Substitutions in a nanobody modelled on a (2Fe-2S)-binding protein

The surface considered here poses a mixed chemical problem. A short helix presents greasy leucine side chains beside acidic glutamates, and the loops around it expose glycine and proline, where there is little side chain to hold and much of what is on offer is backbone. A binder therefore has to bury apolar groups, answer negative charge and satisfy backbone polar groups within one small footprint. The target is a (2Fe-2S)-binding protein from an Omnitrophica bacterium, and the binder is a nanobody, a single antibody domain that makes contact mainly through three loops, CDR1, CDR2 and CDR3. Every structure and every outcome described below was computed; none was measured.

Target sequence: MIDVVFDPWDLTGKGEEGDSLLEIALEHGIPLQHACGGDAVCSTCAVRVIKGEVALSDMEDLEEETLDKLLPDRTANTRLACQTRIVLESRATLVRVISLEEQRLPSA

Starting nanobody, the first parent sequence: EVQLQASGGGLVQAGGSLRLSCAASRSFSDSLANGWYRQAPGKQRELVASIYKNGTIRYPDSVKGRFAISRDNAENTVYLQMNSLKPEDTAVYYCNTILRGLRHFWGQGTQVTVSS

Predicted starting complex, target first:
Amino acid sequence: MIDVVFDPWDLTGKGEEGDSLLEIALEHGIPLQHACGGDAVCSTCAVRVIKGEVALSDMEDLEEETLDKLLPDRTANTRLACQTRIVLESRATLVRVISLEEQRLPSA
Amino acid sequence: EVQLQASGGGLVQAGGSLRLSCAASRSFSDSLANGWYRQAPGKQRELVASIYKNGTIRYPDSVKGRFAISRDNAENTVYLQMNSLKPEDTAVYYCNTILRGLRHFWGQGTQVTVSS
């Protein structure tokens, strides 16, 4: 299993091969938004991958279409957490992502 | 296989309050999150409150400070308290649950109408 850190909360979930980033967040009580419930038709679960991209699944056509439509100005490391899965956990010791919706939250 | 029924809607004057209920046919033991959503005619469905398995609660800015979600696990019911209602809050309100594997179930909606 691999550690997945979710910013801006700096909270850690544990992922295994096949787990989506959204599932990991929800399982560990990390409040990642999911307005469509994980159906890849909204961008509220969108994250930027800061570290560990080599352990993550490739972007598929549905995810890319949704990102192109809803986040046309996105950076290359932008993913939908509901569509991004751990695939090569041995390739990284840690995955770190930051929620686009929440990255401007005030924190103490 | 989870049946959800949202209720408690109605007609209310701007500035008023309503309390919505979402009763489940079964325990939420496998639930990762419960949410309230709304959809006005011709608009996209939007999330207005989430409560997670660990009790963490989230609201979008449009309702923060006005809406409150709560959960009664003994009654298998999730509530949405809506205060300081505005005409913009007029919509059909739905509840859902998200289970492991990202399986999700939706209730039938309840109409909320806020008159000016």
């Amino acid at each position: 299993m691999i550690d997945v850190v979710f910013d801006p909360w700096d909270l850690t979930g544990k992922g295994e091969e096949g787990d989506s980033l959204l599932e990991i967040a929800l399982e560990h009580g990390i409040p990642l938004q999911h307005a469509c419930g994980g159906d890849a038709v909204c961008s509220t679960c969108a994250v930027r991958v800061i570290k560990g991209e080599v352990a993550l699944s490739d972007m598929e056509d549905l995810e890319e279409e949704t990102l192109d439509k809803l986040l046309p100005d996105r950076t290359a490391n932008t993913r939908l957490a509901c569509q991004t899965r751990i695939v090569l956990e041995s390739r990284a010791t840690l995955v770190r992502v930051i929620s686009l919706e929440e990255q401007r939250l005030p924190s103490a | 296989e989870v049946q959800l029924q949202a209720s408690g809607g109605g007609l209310v004057q701007a500035g008023g309050s309503l309390r919505l209920s979402c009763a489940a046919s079964r325990s939420f033991s496998d639930s990762l999150a419960n949410g309230w959503y709304r959809q006005a005619p011709g608009k996209q469905r939007e999330l207005v409150a989430s409560i997670y398995k660990n009790g963490t609660i989230r609201y979008p800015d449009s309702v923060k400070g006005r809406f409150a979600i709560s959960r009664d696990n003994a009654e298998n019911t999730v509530y949405l308290q809506m205060n300081s209602l505005k005409p913009e809050d007029t919509a059909v309100y739905y509840c859902n649950t998200i289970l492991r594997g990202l399986r999700h179930f939706w209730g039938q909606g309840t109409q909320v109408t806020v008159s000016s």

Residues are numbered sequentially along each chain. On the target, the helix contributes L22, E23, L26 and E27, and the neighbouring loops contribute H28, G29, I30, P31 and G37. The starting nanobody had no reliably modelled placement on this surface, so the contacts of its original residues cannot be stated.

The first candidate combined L to E at position 32, in CDR1, with T to S at position 56, in CDR2. The old contacts were unresolved. The candidate was predicted to be a poorer binder than the parent sequence, which was retained. No dependable placement emerged for it either. The first substitution exchanged an apolar side chain for a charged one, which may have cost burial, but the pair was not separated.

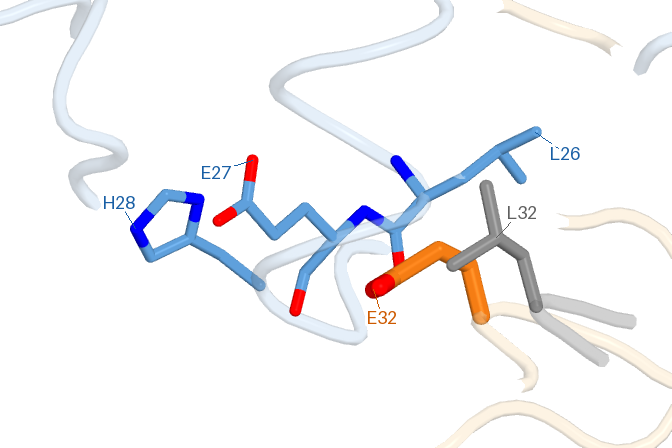
L to E at position 32 of the binder, with the old side chain in gray, the new one in orange and target residues L26, E27 and H28 in blue. Each close-up shows one of several predicted models, with close polar atoms joined by dashes; some don't hold up in repeat predictions, and the text doesn't count them.

The second candidate carried L to I at position 32 and N to L at position 54, in CDR2, again without known starting contacts. When both were put into the binder, predicted affinity for the target fell, and the parent sequence stood. The new side chains could not be placed with confidence, so the contacts do not explain the result.

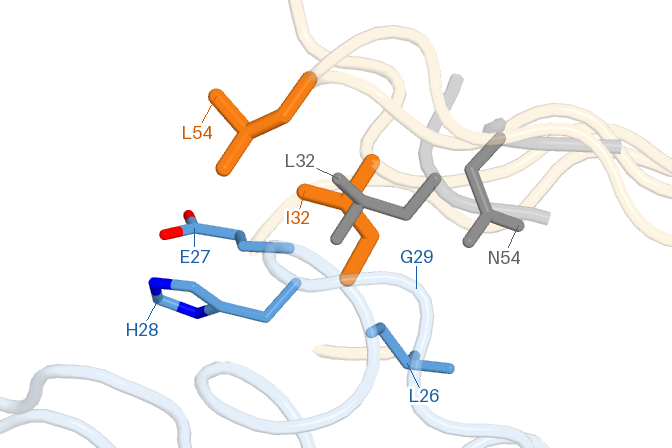
L to I at position 32 and N to L at position 54 of the binder, near target residues L26, E27, H28 and G29.

Two CDR3 positions came next: I to K at position 98 and L to V at position 102. What the old residues touched was unknown. With both made, binding was predicted to be poorer, and the parent sequence was unchanged. The placement remained unresolved. Lysine brings a charge where isoleucine had none, a possible but unproven cause.

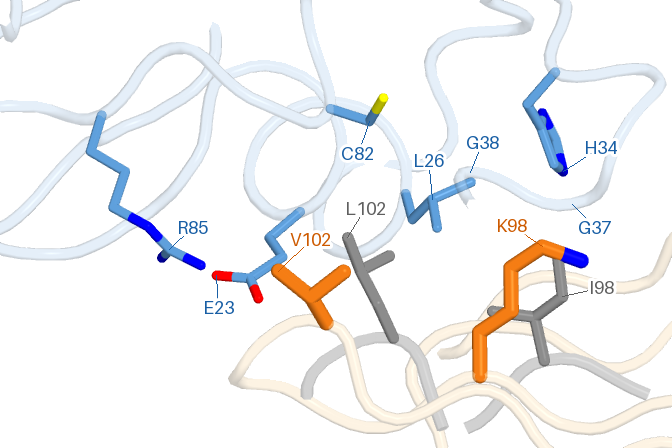
I to K at position 98 and L to V at position 102 of the binder, with target residues including L26, H34, G37 and C82.

A further candidate joined N to D at position 54 with H to E at position 104, in CDR3. Contacts before the change were again undefined. Predicted binding went down, and neither substitution was kept. Both introduced negative charge, which may suit an acidic surface poorly, although no trustworthy contact was available to test that reading.

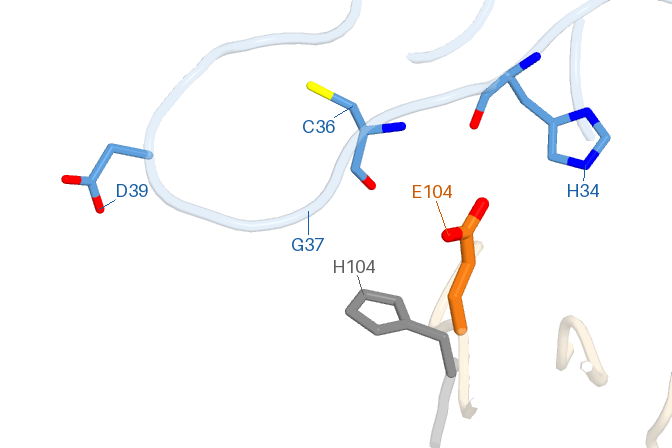
H to E at position 104 of the binder, near target residues H34, C36, G37 and D39.

Four substitutions were then made together: F to S at position 28 and S to T at position 31 in CDR1, K to R at position 53 in CDR2, and H to T at position 104 in CDR3. None of the old residues had a defined contact. With these changes, the association of the binder with the target was predicted to improve, and all four were carried into a new parent sequence. The T104 side chain now hydrogen-bonded to the backbone of target G37, while S28, T31 and R53 made no lasting contact. A small hydroxyl side chain plausibly suits this glycine, but the gain belongs to the group.

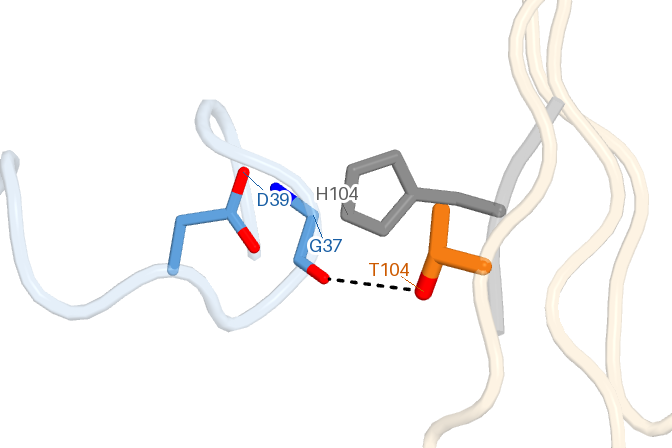
H to T at position 104 of the binder, near target residues G37 and D39.

With a placement now modelled, old contacts could be described. The next candidate had Y to T at position 52, in CDR2, and N to Y at position 96, in CDR3. Y52 had lain against L26, G29, I30 and P31 of the target; N96 had no lasting contact. The result was a binder predicted to grip the target far less firmly than the parent sequence, which was kept. The placement was lost. Threonine is much smaller than tyrosine and has no ring, so lost packing at position 52 is a likely contributor.

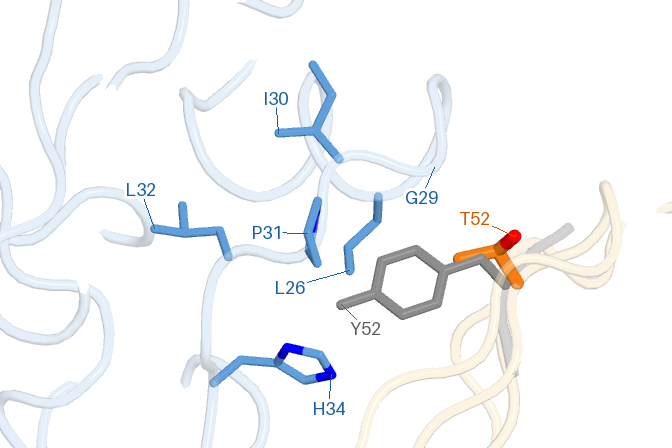
Y to T at position 52 of the binder, laid onto the earlier pose, near target residues including L26, G29, I30 and P31.

A to V at position 33, in CDR1, was paired with L to F at position 102. A33 had only grazed target L26, whereas L102 had nestled against L22, E23 and C82. The pair was predicted to make a much poorer binder, and the parent sequence remained. No reliable contacts survived. Phenylalanine is bulkier than leucine and may have fitted badly, though the valine cannot be excluded.

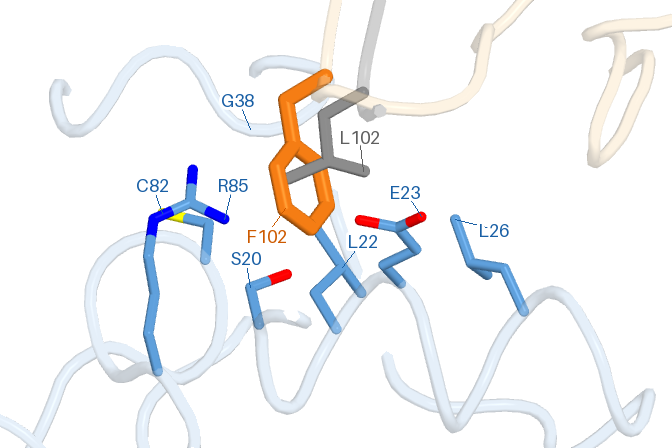
L to F at position 102 of the binder, with target residues including L22, E23, L26 and C82.

Four changes followed at once: L to F at position 32, R to K at position 58 in CDR2, I to T at position 98 and L to I at position 102. In the parent sequence, L32 packed against target L26 and E27, R58 against P31 with a salt bridge to E102, I98 against L26, and L102 against L22, E23 and C82. When the four were introduced, predicted affinity dropped sharply, and none was retained. The modelled placement disappeared. With four contacting residues altered together, the cause cannot be assigned.

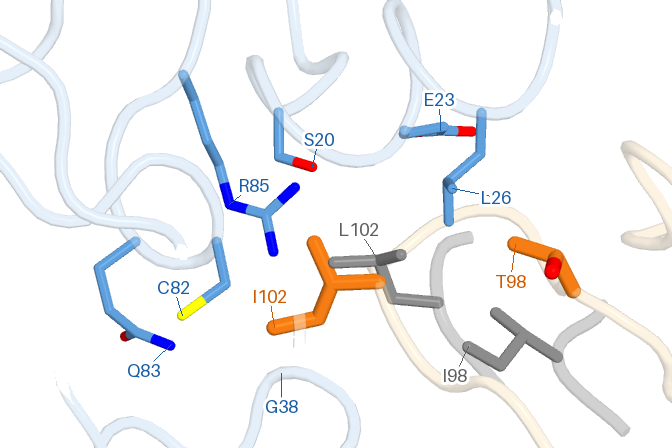
I to T at position 98 and L to I at position 102 of the binder, with target residues including E23, L26, G38 and C82.

The next candidate placed proline at two CDR2 positions, Y to P at position 52 and N to P at position 54. Y52 had packed on target L26, G29, I30 and P31, while N54 had made slight contact with H28 and G29. With both made, binding was predicted to be better, and the prolines entered the parent sequence. The whole pose shifted: P52 now packed on E27 and P54 just reached it. Elsewhere, the binder's L47 gained packing on P31 and H34 and a backbone hydrogen bond to Q33, while Y37 lost its packing on A35. The gain may reflect this rearrangement more than the prolines' own modest contacts.

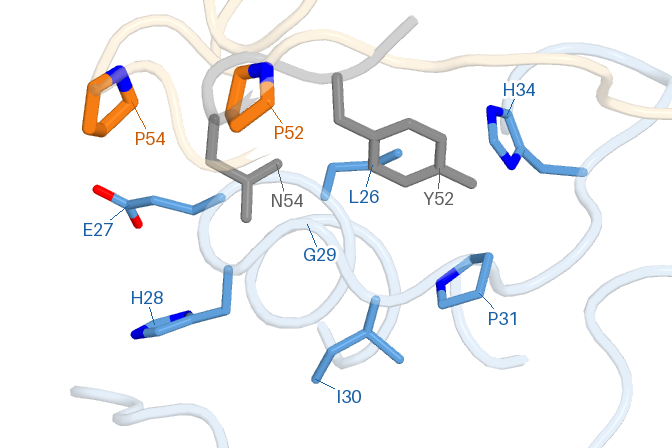
Y to P at position 52 and N to P at position 54 of the binder, with target residues including L26, E27, G29 and P31.

T to I at position 56 was then combined with G to D at position 101, in CDR3. T56 had lightly touched target H28 and G29, and the backbone of G101 had hydrogen-bonded to E23. Predicted binding went down severely, and the parent sequence was left as it was. No dependable pose remained. Aspartate beside E23 would set two negative charges close together, a plausible penalty, though isoleucine may have contributed.

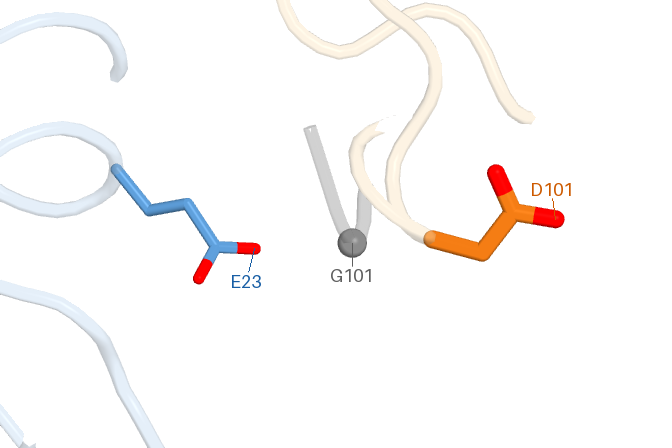
G to D at position 101 of the binder, laid onto the earlier pose, with target residue E23.

Another CDR3 pair was L to S at position 102 and T to L at position 104. L102 had packed on target L22, E23 and C82; T104 had packed on G37 and hydrogen-bonded through its side chain to that residue's backbone. With these substitutions, the association was predicted to deteriorate greatly, and both were dropped. The placement was lost. The pair removed an apolar side chain from one contact and a hydroxyl from the other, and either loss could have mattered.

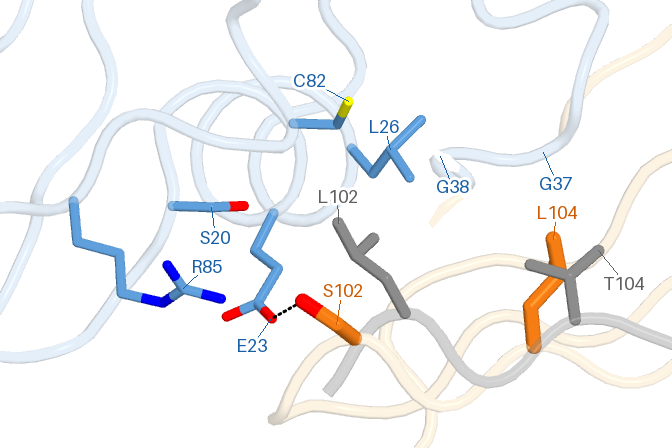
L to S at position 102 and T to L at position 104 of the binder, with target residues including E23, G37, G38 and C82.

I to Q at position 98 accompanied a second test of L to F at position 102. I98 had packed on target L26, and L102 on L22, E23 and C82. This yielded a binder predicted to hold the target far less firmly than the parent sequence, which stayed in place. Its contacts could not be resolved. Glutamine's polarity is a poor match for L26, and phenylalanine's bulk may again have been unwelcome.

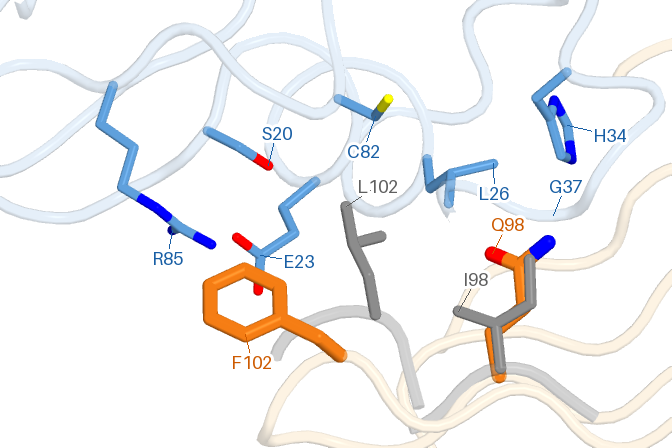
I to Q at position 98 and L to F at position 102 of the binder, laid onto the earlier pose, with target residues including E23, L26, H34 and C82.

R to N at position 58 was joined to L to P at position 102. R58 had packed on target L11, with its side chain hydrogen-bonded to the backbone of H28; L102 kept its contacts with L22, E23 and C82. The candidate was predicted to be a much poorer binder, and neither change was adopted. No firm placement was found. Asparagine is shorter than arginine and uncharged, so it may not have replaced that reach, but the proline was an equally serious alteration.

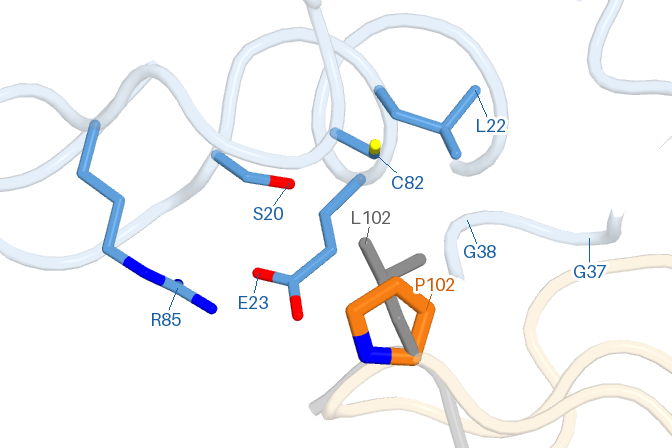
L to P at position 102 of the binder, with target residues including L22, E23, G37 and C82.

Two aromatic residues were introduced next, A to W at position 33 and P to Y at position 52, the latter restoring the original tyrosine. A33 had made no lasting contact, and P52 had packed on target E27. When both were put into the binder, predicted affinity rose, and both were carried forward. W33 packed on L26 and H34, and Y52 on L26, G29 and P31. The pose shifted again: R53 gained packing and a salt bridge with E27, and P54 packed on E27, while Y37 lost its contacts with H34 and L47 its packing on P31. Broad aromatic surface over L26 is a reasonable explanation, shared between the two substitutions.

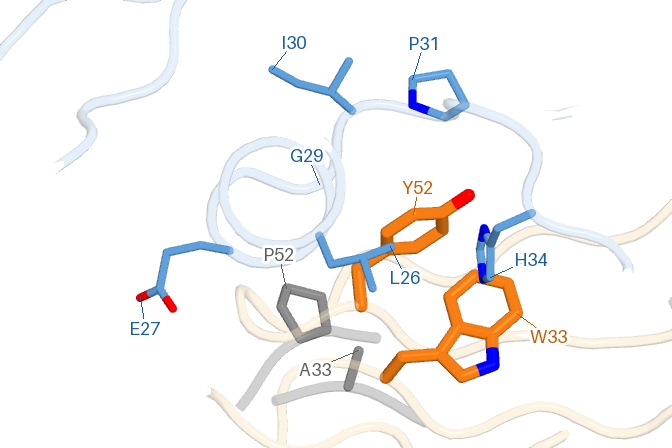
A to W at position 33 and P to Y at position 52 of the binder, with target residues including L26, E27, G29, P31 and H34.

L to D at position 32 was tried with R to S at position 100, in CDR3. L32 had packed on target E23, L26 and E27, and R100 had formed a salt bridge with E27. With both made, binding was predicted to be far poorer, and the parent sequence was preserved. The pose did not survive. The pair added a negative charge near two glutamates and removed a positive one, a combination likely to be unfavourable.

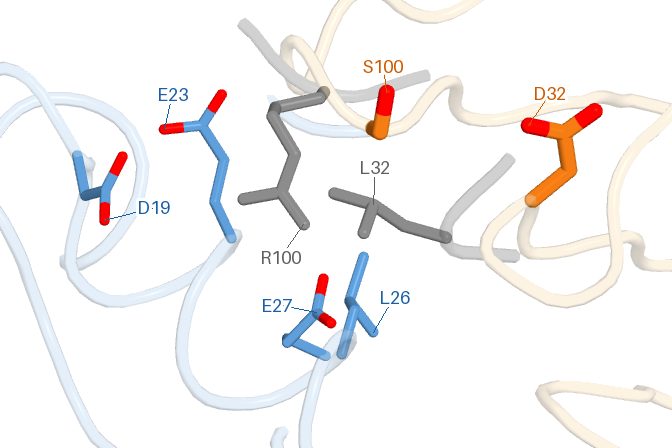
L to D at position 32 and R to S at position 100 of the binder, laid onto the earlier pose, near target residues D19, E23, L26 and E27.

Two contacting side chains were then cut back, Y to S at position 52 and L to A at position 102. Y52 had packed on target L26, G29 and P31; L102 had packed on L22, E23 and C82, with a backbone hydrogen bond to E23. Predicted binding went down by a wide margin, and the parent sequence was not altered. No reliable contacts were left. Both replacements are smaller, so lost burial is the probable reason, without a way to divide it between them.

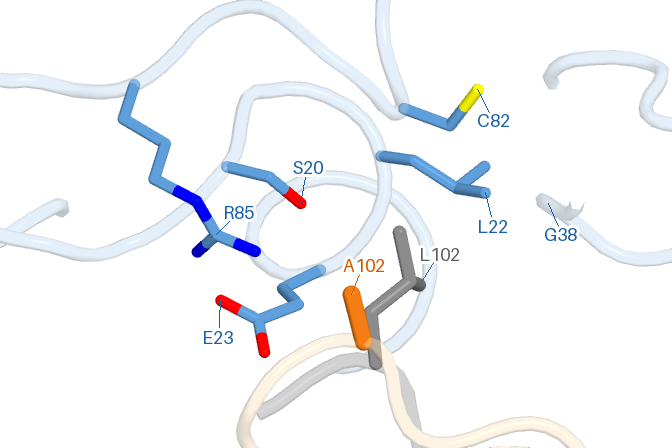
L to A at position 102 of the binder, with target residues including L22, E23, G38 and C82.

A broader candidate changed L to R at position 32, Y to R at position 52, R to E at position 58 and R to Y at position 100. L32 had packed on target E23, L26 and E27, and Y52 on L26, G29 and P31. R58 had packed on P31 and hydrogen-bonded through its side chain to the backbone of G29, and R100 had paired with E27. With all four, the association was predicted to deteriorate heavily, and all were discarded. The placement was lost. Positive charge at positions 32 and 52 did not compensate for the apolar and aromatic groups removed, although the other two changes confuse the comparison.

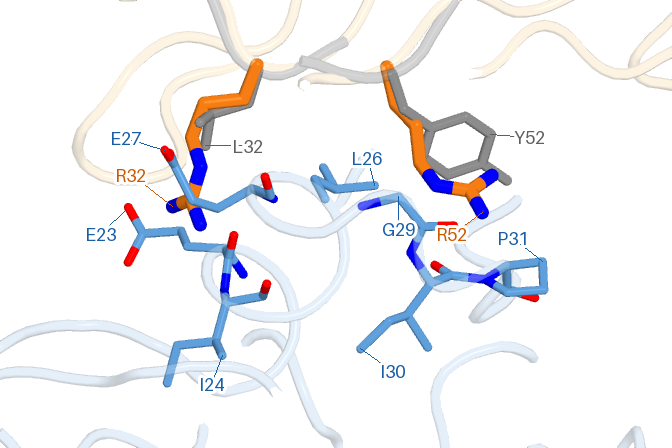
L to R at position 32 and Y to R at position 52 of the binder, laid onto the earlier pose, with target residues including E23, L26, E27, G29 and P31.

P to N at position 54 was combined with G to R at position 101. P54 had packed on target E27, H28 and G29, and the backbone of G101 had hydrogen-bonded to E23. The product was a binder predicted to grip the target more firmly than the parent sequence, and it became the new parent. The N54 side chain hydrogen-bonded to the backbone of H28 and packed on that residue; R101 kept the backbone bond to E23, and I98 gained packing on H34. The polar side chain of asparagine probably helped at this exposed backbone, but arginine's share is unknown.

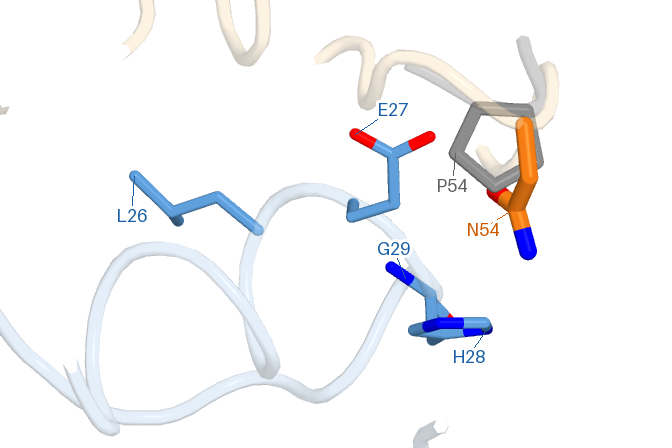
P to N at position 54 of the binder, with target residues L26, E27, H28 and G29.

This last candidate was the best overall, predicted to be far better than the starting nanobody, with moderate confidence in its modelled interface.

Final nanobody: EVQLQASGGGLVQAGGSLRLSCAASRSSSDTLWNGWYRQAPGKQRELVASIYRNGTIRYPDSVKGRFAISRDNAENTVYLQMNSLKPEDTAVYYCNTILRRLRTFWGQGTQVTVSS

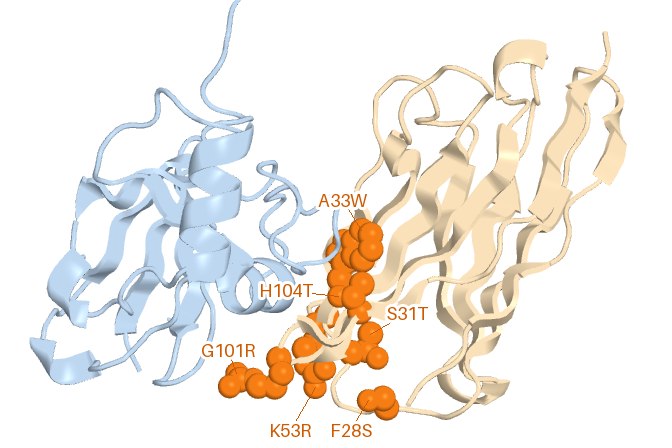
The whole final complex, with the target in pale blue, the binder in pale orange and the side chains that differ from the start as orange spheres.

Taken together, the predictions favor a binder that covers L26 of the target with apolar and aromatic side chains. In the final model, L32, W33, Y52 and I98 all touch it. Leucine at position 32 outlasted isoleucine, phenylalanine, acids and arginine, always in combinations. Tyrosine at position 52 was worse when replaced by threonine, serine or arginine; proline was tolerated there only alongside a shifted pose, and tyrosine later returned with W33. At position 102, leucine against L22, E23 and C82 appears closely matched: larger, smaller and similarly sized replacements all accompanied losses, though never alone.

Around this core, the target wants positive charge facing its acids. In the final model R53 pairs with E27, and R100 with both D19 and E27. Arginine at position 58 packs on P31 and reaches the backbone of G29; lysine, asparagine and glutamate there all appeared in failed combinations. The exposed loops favor compact polar side chains, with N54 meeting the backbone of H28 and T104 that of G37. What the predictions advise against is added negative charge near E23 and E27, polar replacements at positions 98 and 102, and loss of the hydroxyl at position 104. Since nearly every substitution was tested in company, these are preferences to be examined singly, not settled rules.